Fitting a minibinder to an SDR family oxidoreductase

This site poses a mixed chemical problem. It combines strands whose backbones can accept a hydrogen-bonding partner, nonpolar and aromatic side chains that favor burial, and arginine-rich loops whose charges are readily satisfied by water. It belongs to an oxidoreductase of the short-chain dehydrogenase/reductase (SDR) family, and the binder is an 83-residue miniprotein. All structures and binding effects described here are computed, and none has been measured.

The target sequence: MSPARAAVGEDAPHPRDPFTVEQRAPHDRLPRPHHPRHRRRRRDRRRDRPAPRPRRRARPRRRPHRRLRRRDRRRDGRRAVVFDLESEDEIRSAIEGRDLYGVVNCGGWGGEIATPMDTDIAVFDKVMSINARGSLLVTKYASREMVRRGAGGAIVNVSSQASLVALSGHISYGSSKAALDNITRVSALELGGYGIRVNSVNPTVVMTPMSAWYWGRPEIEGPFLEAMPLHKWATEDDIAGPIAFLLSDDAGMISGVSLAIDGGYSSR

The starting binder: MTEEQIEELKEAVVELMEELEPDPEEIEEEYSEEEIEKIKNGELKGPNNPMGLSSNPDYAYGPILVLADGEIELALSPAPELE

Predicted structure:
Amino acid sequence: MSPARAAVGEDAPHPRDPFTVEQRAPHDRLPRPHHPRHRRRRRDRRRDRPAPRPRRRARPRRRPHRRLRRRDRRRDGRRAVVFDLESEDEIRSAIEGRDLYGVVNCGGWGGEIATPMDTDIAVFDKVMSINARGSLLVTKYASREMVRRGAGGAIVNVSSQASLVALSGHISYGSSKAALDNITRVSALELGGYGIRVNSVNPTVVMTPMSAWYWGRPEIEGPFLEAMPLHKWATEDDIAGPIAFLLSDDAGMISGVSLAIDGGYSSR
Amino acid sequence: MTEEQIEELKEAVVELMEELEPDPEEIEEEYSEEEIEKIKNGELKGPNNPMGLSSNPDYAYGPILVLADGEIELALSPAPELE
Repeated sequence: MSPARAAVGEDAPHPRDPFTVEQRAPHDRLPRPHHPRHRRRRRDRRRDRPAPRPRRRARPRRRPHRRLRRRDRRRDGRRAVVFDLESEDEIRSAIEGRDLYGVVNCGGWGGEIATPMDTDIAVFDKVMSINARGSLLVTKYASREMVRRGAGGAIVNVSSQASLVALSGHISYGSSKAALDNITRVSALELGGYGIRVNSVNPTVVMTPMSAWYWGRPEIEGPFLEAMPLHKWATEDDIAGPIAFLLSDDAGMISGVSLAIDGGYSSR
Repeated sequence: MTEEQIEELKEAVVELMEELEPDPEEIEEEYSEEEIEKIKNGELKGPNNPMGLSSNPDYAYGPILVLADGEIELALSPAPELE
């Protein structure tokens, strides 16, 4: 039994795939555990994020583990709307009638980490429903509004490096983002005649305080960054810039592409 | 888009990513120390999803809408129901 040695190398044994315990349901509806350990270990990371200019710290108002009841609040001058990416009716209702120039489909759900033979098909179906089908539905209704406006438009689909190259354990997520990249190409083909450009960005892991719990583990971080030519983690700003560029007039002849933002990872 | 609208879009993308980032102190209260160790060892899915999603299990990103007048709206989607 030689598990895909090459794909995992000697570094990917299986101290148990980080998410094997979620083979049942990769849902994080764990109730609140009751013995937090007062650890203070990473306060600095959180406070070293100057980019998020401190607006009243409305984080707690988001109700982190409840379904969104309403998120229609103006925060820092921006409106927020809520709709379920699995619901065509909600997507349509939120988009129809809007005077749109552009859309960024950044919705997504990671699902589970699993090998192909251990894949939970219910999770696979959810991942596809949210990441691929939901983005297609947004594209469907947003493009109708852009065509009605008659002045062109631009769509950016946030995909992943996992669409471009295999990432161990990510068969469902990577498949959904590969489907999204094909939705990008077909949409660019069919919508181009209306002046609508459609592109993907394919980010690598964005390092945040929360993602550091997994990706900051030396046995994961070391091999991953070694395989990446730039040898450093992406930040939120690294992703935001290319998205904004692809929506801008400076990208006027760019349509139908998948732009890797992965430090060169997928080019090796 | 104007240069000002481009900068606002960059801020909106970052803001969306940060809005869904759970507060570390809430995470420590939500998970036991044993669960935290399992998350760090990869034995339990936690807020640090490898794909940068599901750090907050109750939400997923929705699209960002860019209106013709340059107004930018964020959308949020409920996370899938989990068992």

Each variant is made from, and compared with, the best design so far, called the baseline. The modelled pose moves in every variant, so contacts can change far from an edit.

Changing proline 24 to phenylalanine and glutamate 26 to aspartate in the binder's second helix is expected to leave affinity about the same. Neither position had a steady contact before. Phe24 now rests against the target's Pro209 and Trp213, and Asp26 forms a salt bridge with its Arg66. These plausible pairings bring no net gain, and the baseline stands.

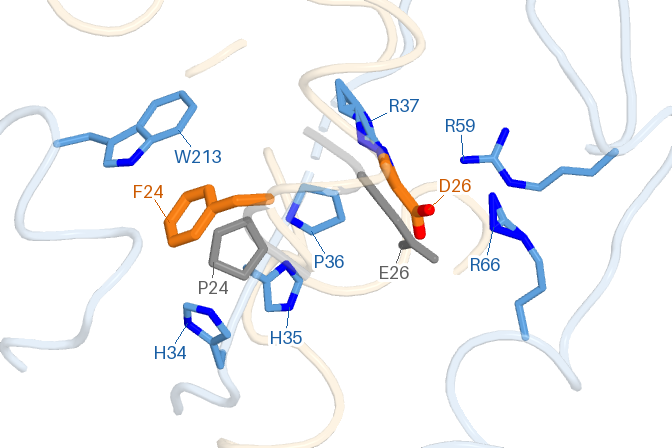
Proline 24 to phenylalanine and glutamate 26 to aspartate near target Trp213 and Arg66, with old side chains in gray, new ones in orange and target residues in blue. In every panel, a dashed line is a polar contact in that particular model; the text counts only contacts that most of the models share.

Following alanine 12 to phenylalanine, glutamate 19 to proline, glutamate 29 to arginine and tyrosine 31 to phenylalanine, the complex shows impaired predicted binding. Phe12 lies against target Arg78, as alanine did, while positions 29 and 31 stay unengaged. In a different pose, Pro19 meets target Pro209. Proline may disturb the first helix, but no edit can be singled out.

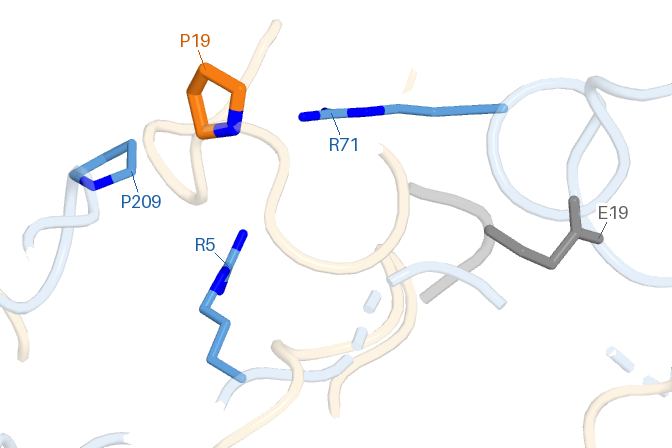
Glutamate 19 to proline, with target Arg71 and Pro209.

Glutamate 26 to arginine, glutamate 28 to serine and glutamate 30 to aspartate in the second helix, with glycine 62 to isoleucine in the first strand, weaken modelled binding. The helix residues find no lasting partners, though Ile62 makes a backbone hydrogen bond to target Cys106. Removing negative charge near the target's arginines could be a cost, but the contacts leave the cause open.

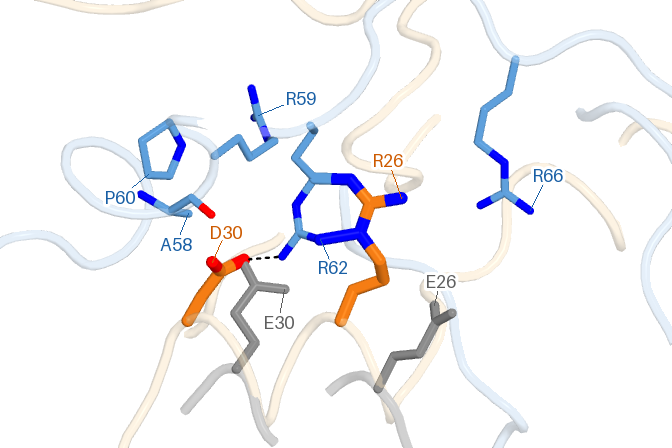
Glutamate 30 to aspartate and glutamate 26 to arginine, with target Arg59, Arg62 and Arg66.

Per the model, combining valine 14 to aspartate, aspartate 23 to tyrosine, tyrosine 31 to glutamate and leucine 67 to phenylalanine probably lowers affinity. In the first helix, Val14 sat against target Glu236 and Asp237; aspartate loses both, perhaps through repulsion. Binder Glu21 also loses its hydrogen bonds to target Thr208 and Met210. Phe67 gains packing on target Arg98 and Leu100, while Tyr23 and Glu31 add little.

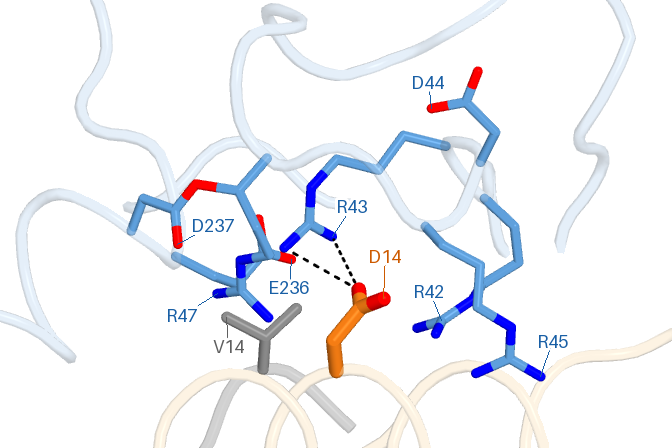
Valine 14 to aspartate, with target Glu236 and Asp237.

Once glutamate 11 to aspartate, glutamate 28 to leucine, glutamate 33 to leucine and leucine 44 to lysine are in the sequence, predicted affinity is essentially unchanged. Asp11, in the first helix, forms a salt bridge with target Arg69, where glutamate only grazed Arg78. The other edited residues have no steady contact. The starting design remains the baseline.

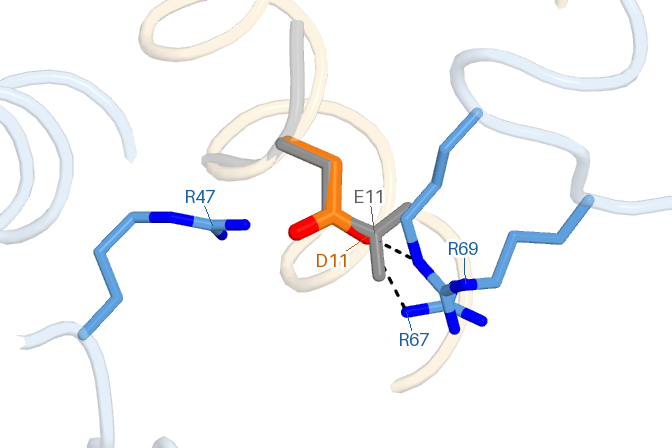
Glutamate 11 to aspartate, with target Arg67 and Arg69.

Computed affinity following leucine 16 to alanine and tyrosine 59 to phenylalanine is maintained. Helix position 16 only brushes target Cys106 with either side chain. In the loop before the first strand, the ring at 59 trades target Pro64 and Leu68 for Val82, suggesting that its hydroxyl is dispensable.

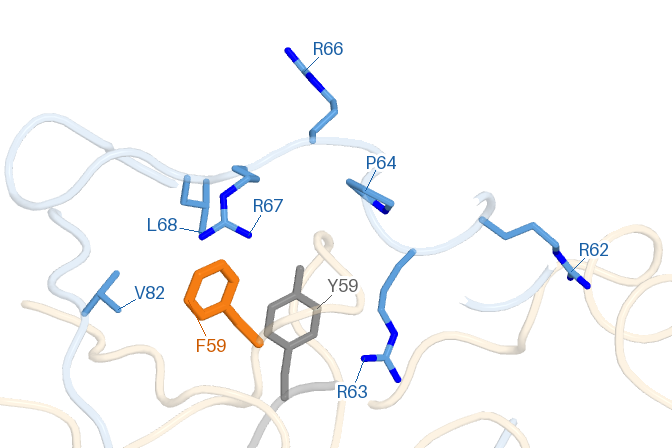
Tyrosine 59 to phenylalanine, with target Pro64, Leu68 and Val82.

Glutamate 15 to aspartate with glutamate 29 to alanine is expected to leave affinity intact. The shorter acid in the first helix keeps both the salt bridge to target Arg78 and the like-charged neighbor Asp76, so the electrostatic balance appears similar. Position 29 remains out of contact.

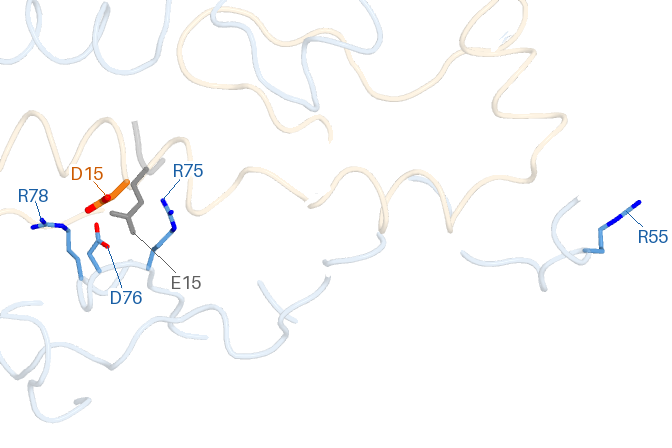
Glutamate 15 to aspartate, with target Asp76 and Arg78.

Following alanine 68 to serine, just beyond the first strand, the complex shows unchanged predicted binding. Serine keeps alanine's backbone bond to target Asp99 and its packing on Asp99 and Arg149, and adds a side-chain hydrogen bond to Asp99. That bond may merely replace one to water.

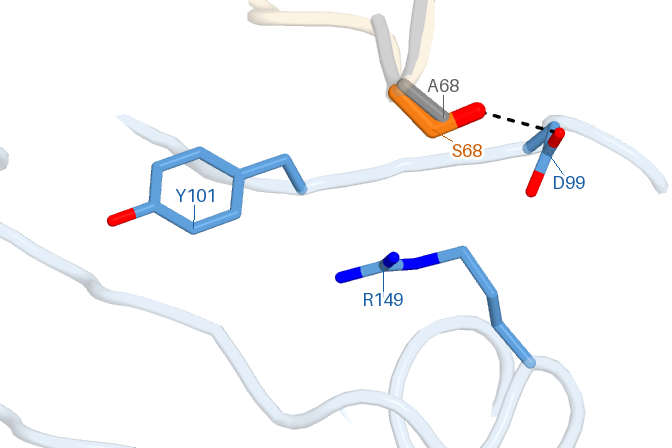
Alanine 68 to serine, with target Asp99 and Arg149.

Within the first strand, proline 63 to valine strengthens modelled binding. Both residues pack against target Phe83 and Val138, so the explanation may lie in the backbone: valine favors strand geometry and supplies the amide hydrogen that proline lacks. Binder Ala60 also settles against target Trp109. This variant becomes the baseline.

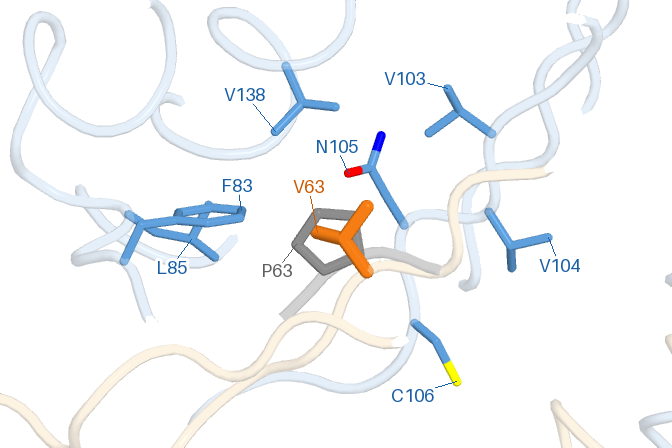
Proline 63 to valine, with target Phe83 and Val138.

Per the model, methionine 17 to phenylalanine with isoleucine 64 to tryptophan probably lowers affinity sharply. In the first helix, Phe17 keeps target Glu236 but loses methionine's contact with Val206. In the strand, Trp64 retains the backbone bond and packing with target Val104. These modest changes hardly explain so large a drop; the rigid rings may fit poorly, and either could be responsible.

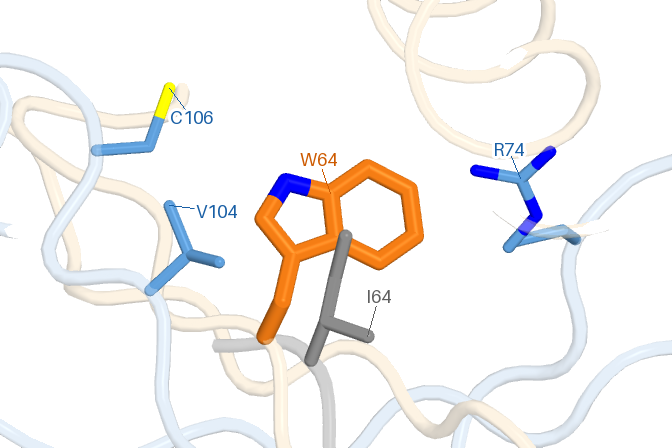
Isoleucine 64 to tryptophan, with target Val104 and Cys106.

Once leucine 67 to glutamate is in the sequence, predicted affinity is about the same. At the end of the first strand, leucine only skimmed the target, whereas glutamate forms a salt bridge with Arg98 and a hydrogen bond to the Asp99 backbone. The cost of stripping water from the charges may offset both. The baseline keeps leucine.

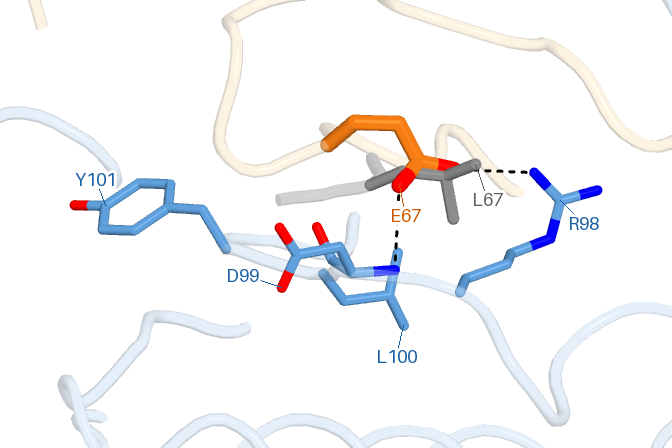
Leucine 67 to glutamate, with target Arg98 and Asp99.

Computed affinity following proline 24 to isoleucine and tyrosine 61 to alanine increases. Pro24 touched target Pro209; isoleucine also reaches Met210 and Trp213. In the first strand, Ala61 gives up tyrosine's broad packing, including target Leu85, Cys106 and Ile130, and its hydrogen bond to Ser135. Relief of crowding is possible, as is better nonpolar burial at 24, although the earlier variant with Phe24 gained nothing. Credit cannot be divided, and both edits enter the baseline.

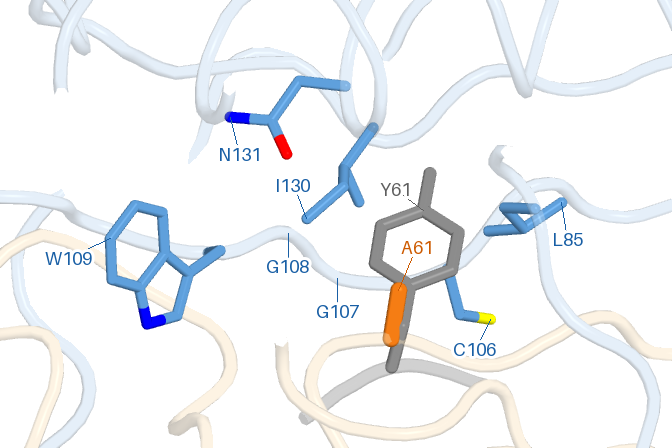
Tyrosine 61 to alanine, with target Leu85, Cys106 and Ile130.

Lysine 45 to proline, in the binder's long loop, is expected to leave affinity intact. Lysine made only glancing contacts, while proline rests on target Gly111. This small patch is apparently insufficient alone, and the edit is not kept.

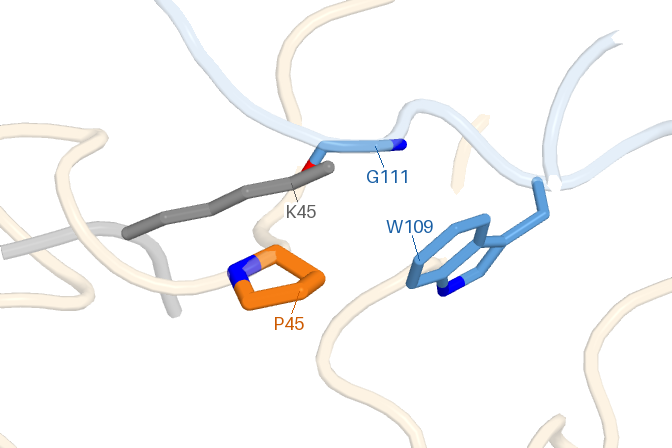
Lysine 45 to proline, with target Trp109 and Gly111.

Following leucine 65 to isoleucine in the first strand, modelled binding is unchanged. Both isomers make only light contact with target Arg98, Leu100, Gly102 and Val103, so side-chain branching seems to matter little here.

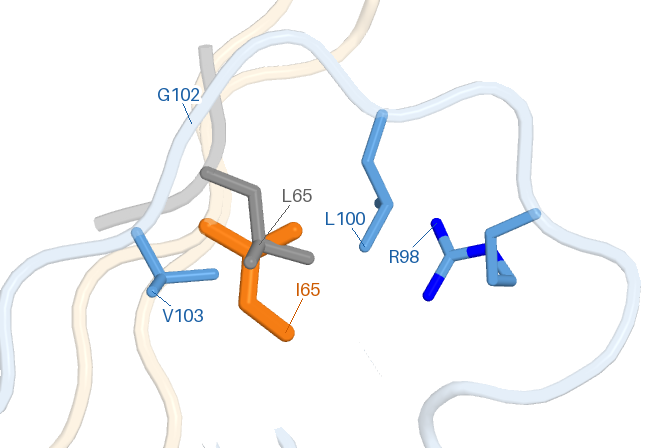
Leucine 65 to isoleucine, with target Leu100, Gly102 and Val103.

In the binder's loops, glycine 52 to serine and alanine 68 to serine leave predicted binding as it is. Ser52 bonds to the backbone of target Gly111, where glycine had no steady partner, and Ser68 again bonds to Asp99. The added hydroxyls bring no net benefit, and neither is retained.

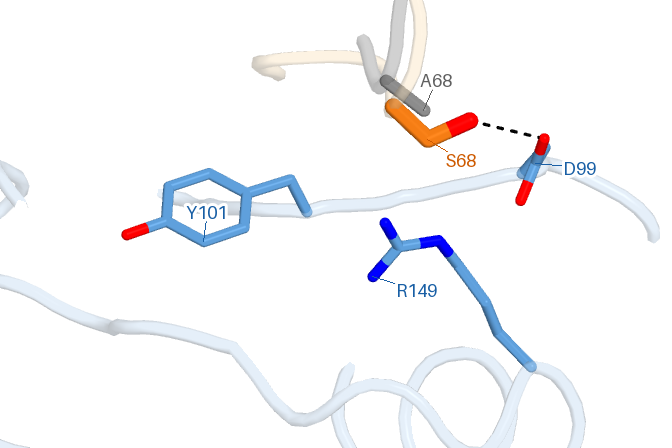
Alanine 68 to serine, with target Asp99, Tyr101 and Arg149.

Per the model, lysine 45 to proline, proline 47 to tyrosine, asparagine 49 to glycine and proline 50 to leucine probably boost affinity together. In this long loop, Pro50 scarcely reached target Trp215, whereas Leu50 nestles among Leu167, His170, Tyr173, Val205 and Trp215. Pro45 lies against target Trp109 and Gly111, and binder Gly46 gains a backbone bond to Gly111. Tyr47 and Gly49 touch only lightly. Burying leucine is an appealing explanation, though the loop's shape may matter too and Leu50 is never tested alone. All four edits are kept.

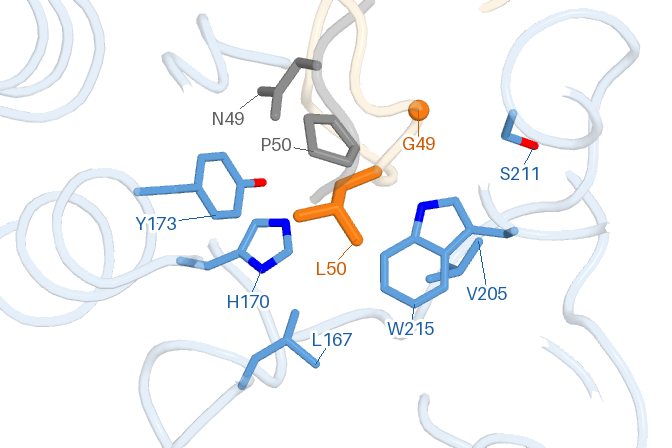
Proline 50 to leucine and asparagine 49 to glycine, with target Leu167, His170, Tyr173, Val205 and Trp215.

This variant is the best overall, with a confidently modelled interface and far better predicted binding than the start. It carries Ile24, Pro45, Tyr47, Gly49, Leu50, Ala61 and Val63.

Its sequence: MTEEQIEELKEAVVELMEELEPDIEEIEEEYSEEEIEKIKNGELPGYNGLMGLSSNPDYAAGVILVLADGEIELALSPAPELE

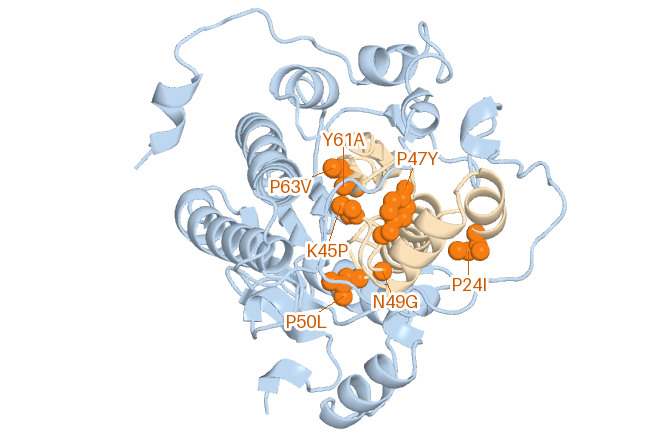
The whole final complex, with the target pale blue, the binder pale orange and side chains that differ from the start as orange spheres.

For this target, the predictions favor backbone pairing supported by well-fitted nonpolar side chains. Binder positions 62, 64 and 66 pair along the target's Tyr101 to Cys106 strand, and 74 and 76 along Arg79 to Phe83. Valine at 63, against target Phe83 and Val138, is the only edit shown to help alone. In the first helix, nonpolar Leu9, Val13 and Met17 cover the target's Ile239 to Leu247 helix, while Glu21 bonds to target Thr208 and Met210.

As parts of combined edits, the predictions also favor isoleucine at 24 against target Trp213, a small residue at 61, and leucine at 50 in the pocket around target Tyr173 and Trp215. They argue against proline at 63 and, less conclusively, against proline at 19, an acid at 14, and large rings at 17 and 64 together. Extra salt bridges and hydroxyl bonds at the margins bring no predicted gain in these variants.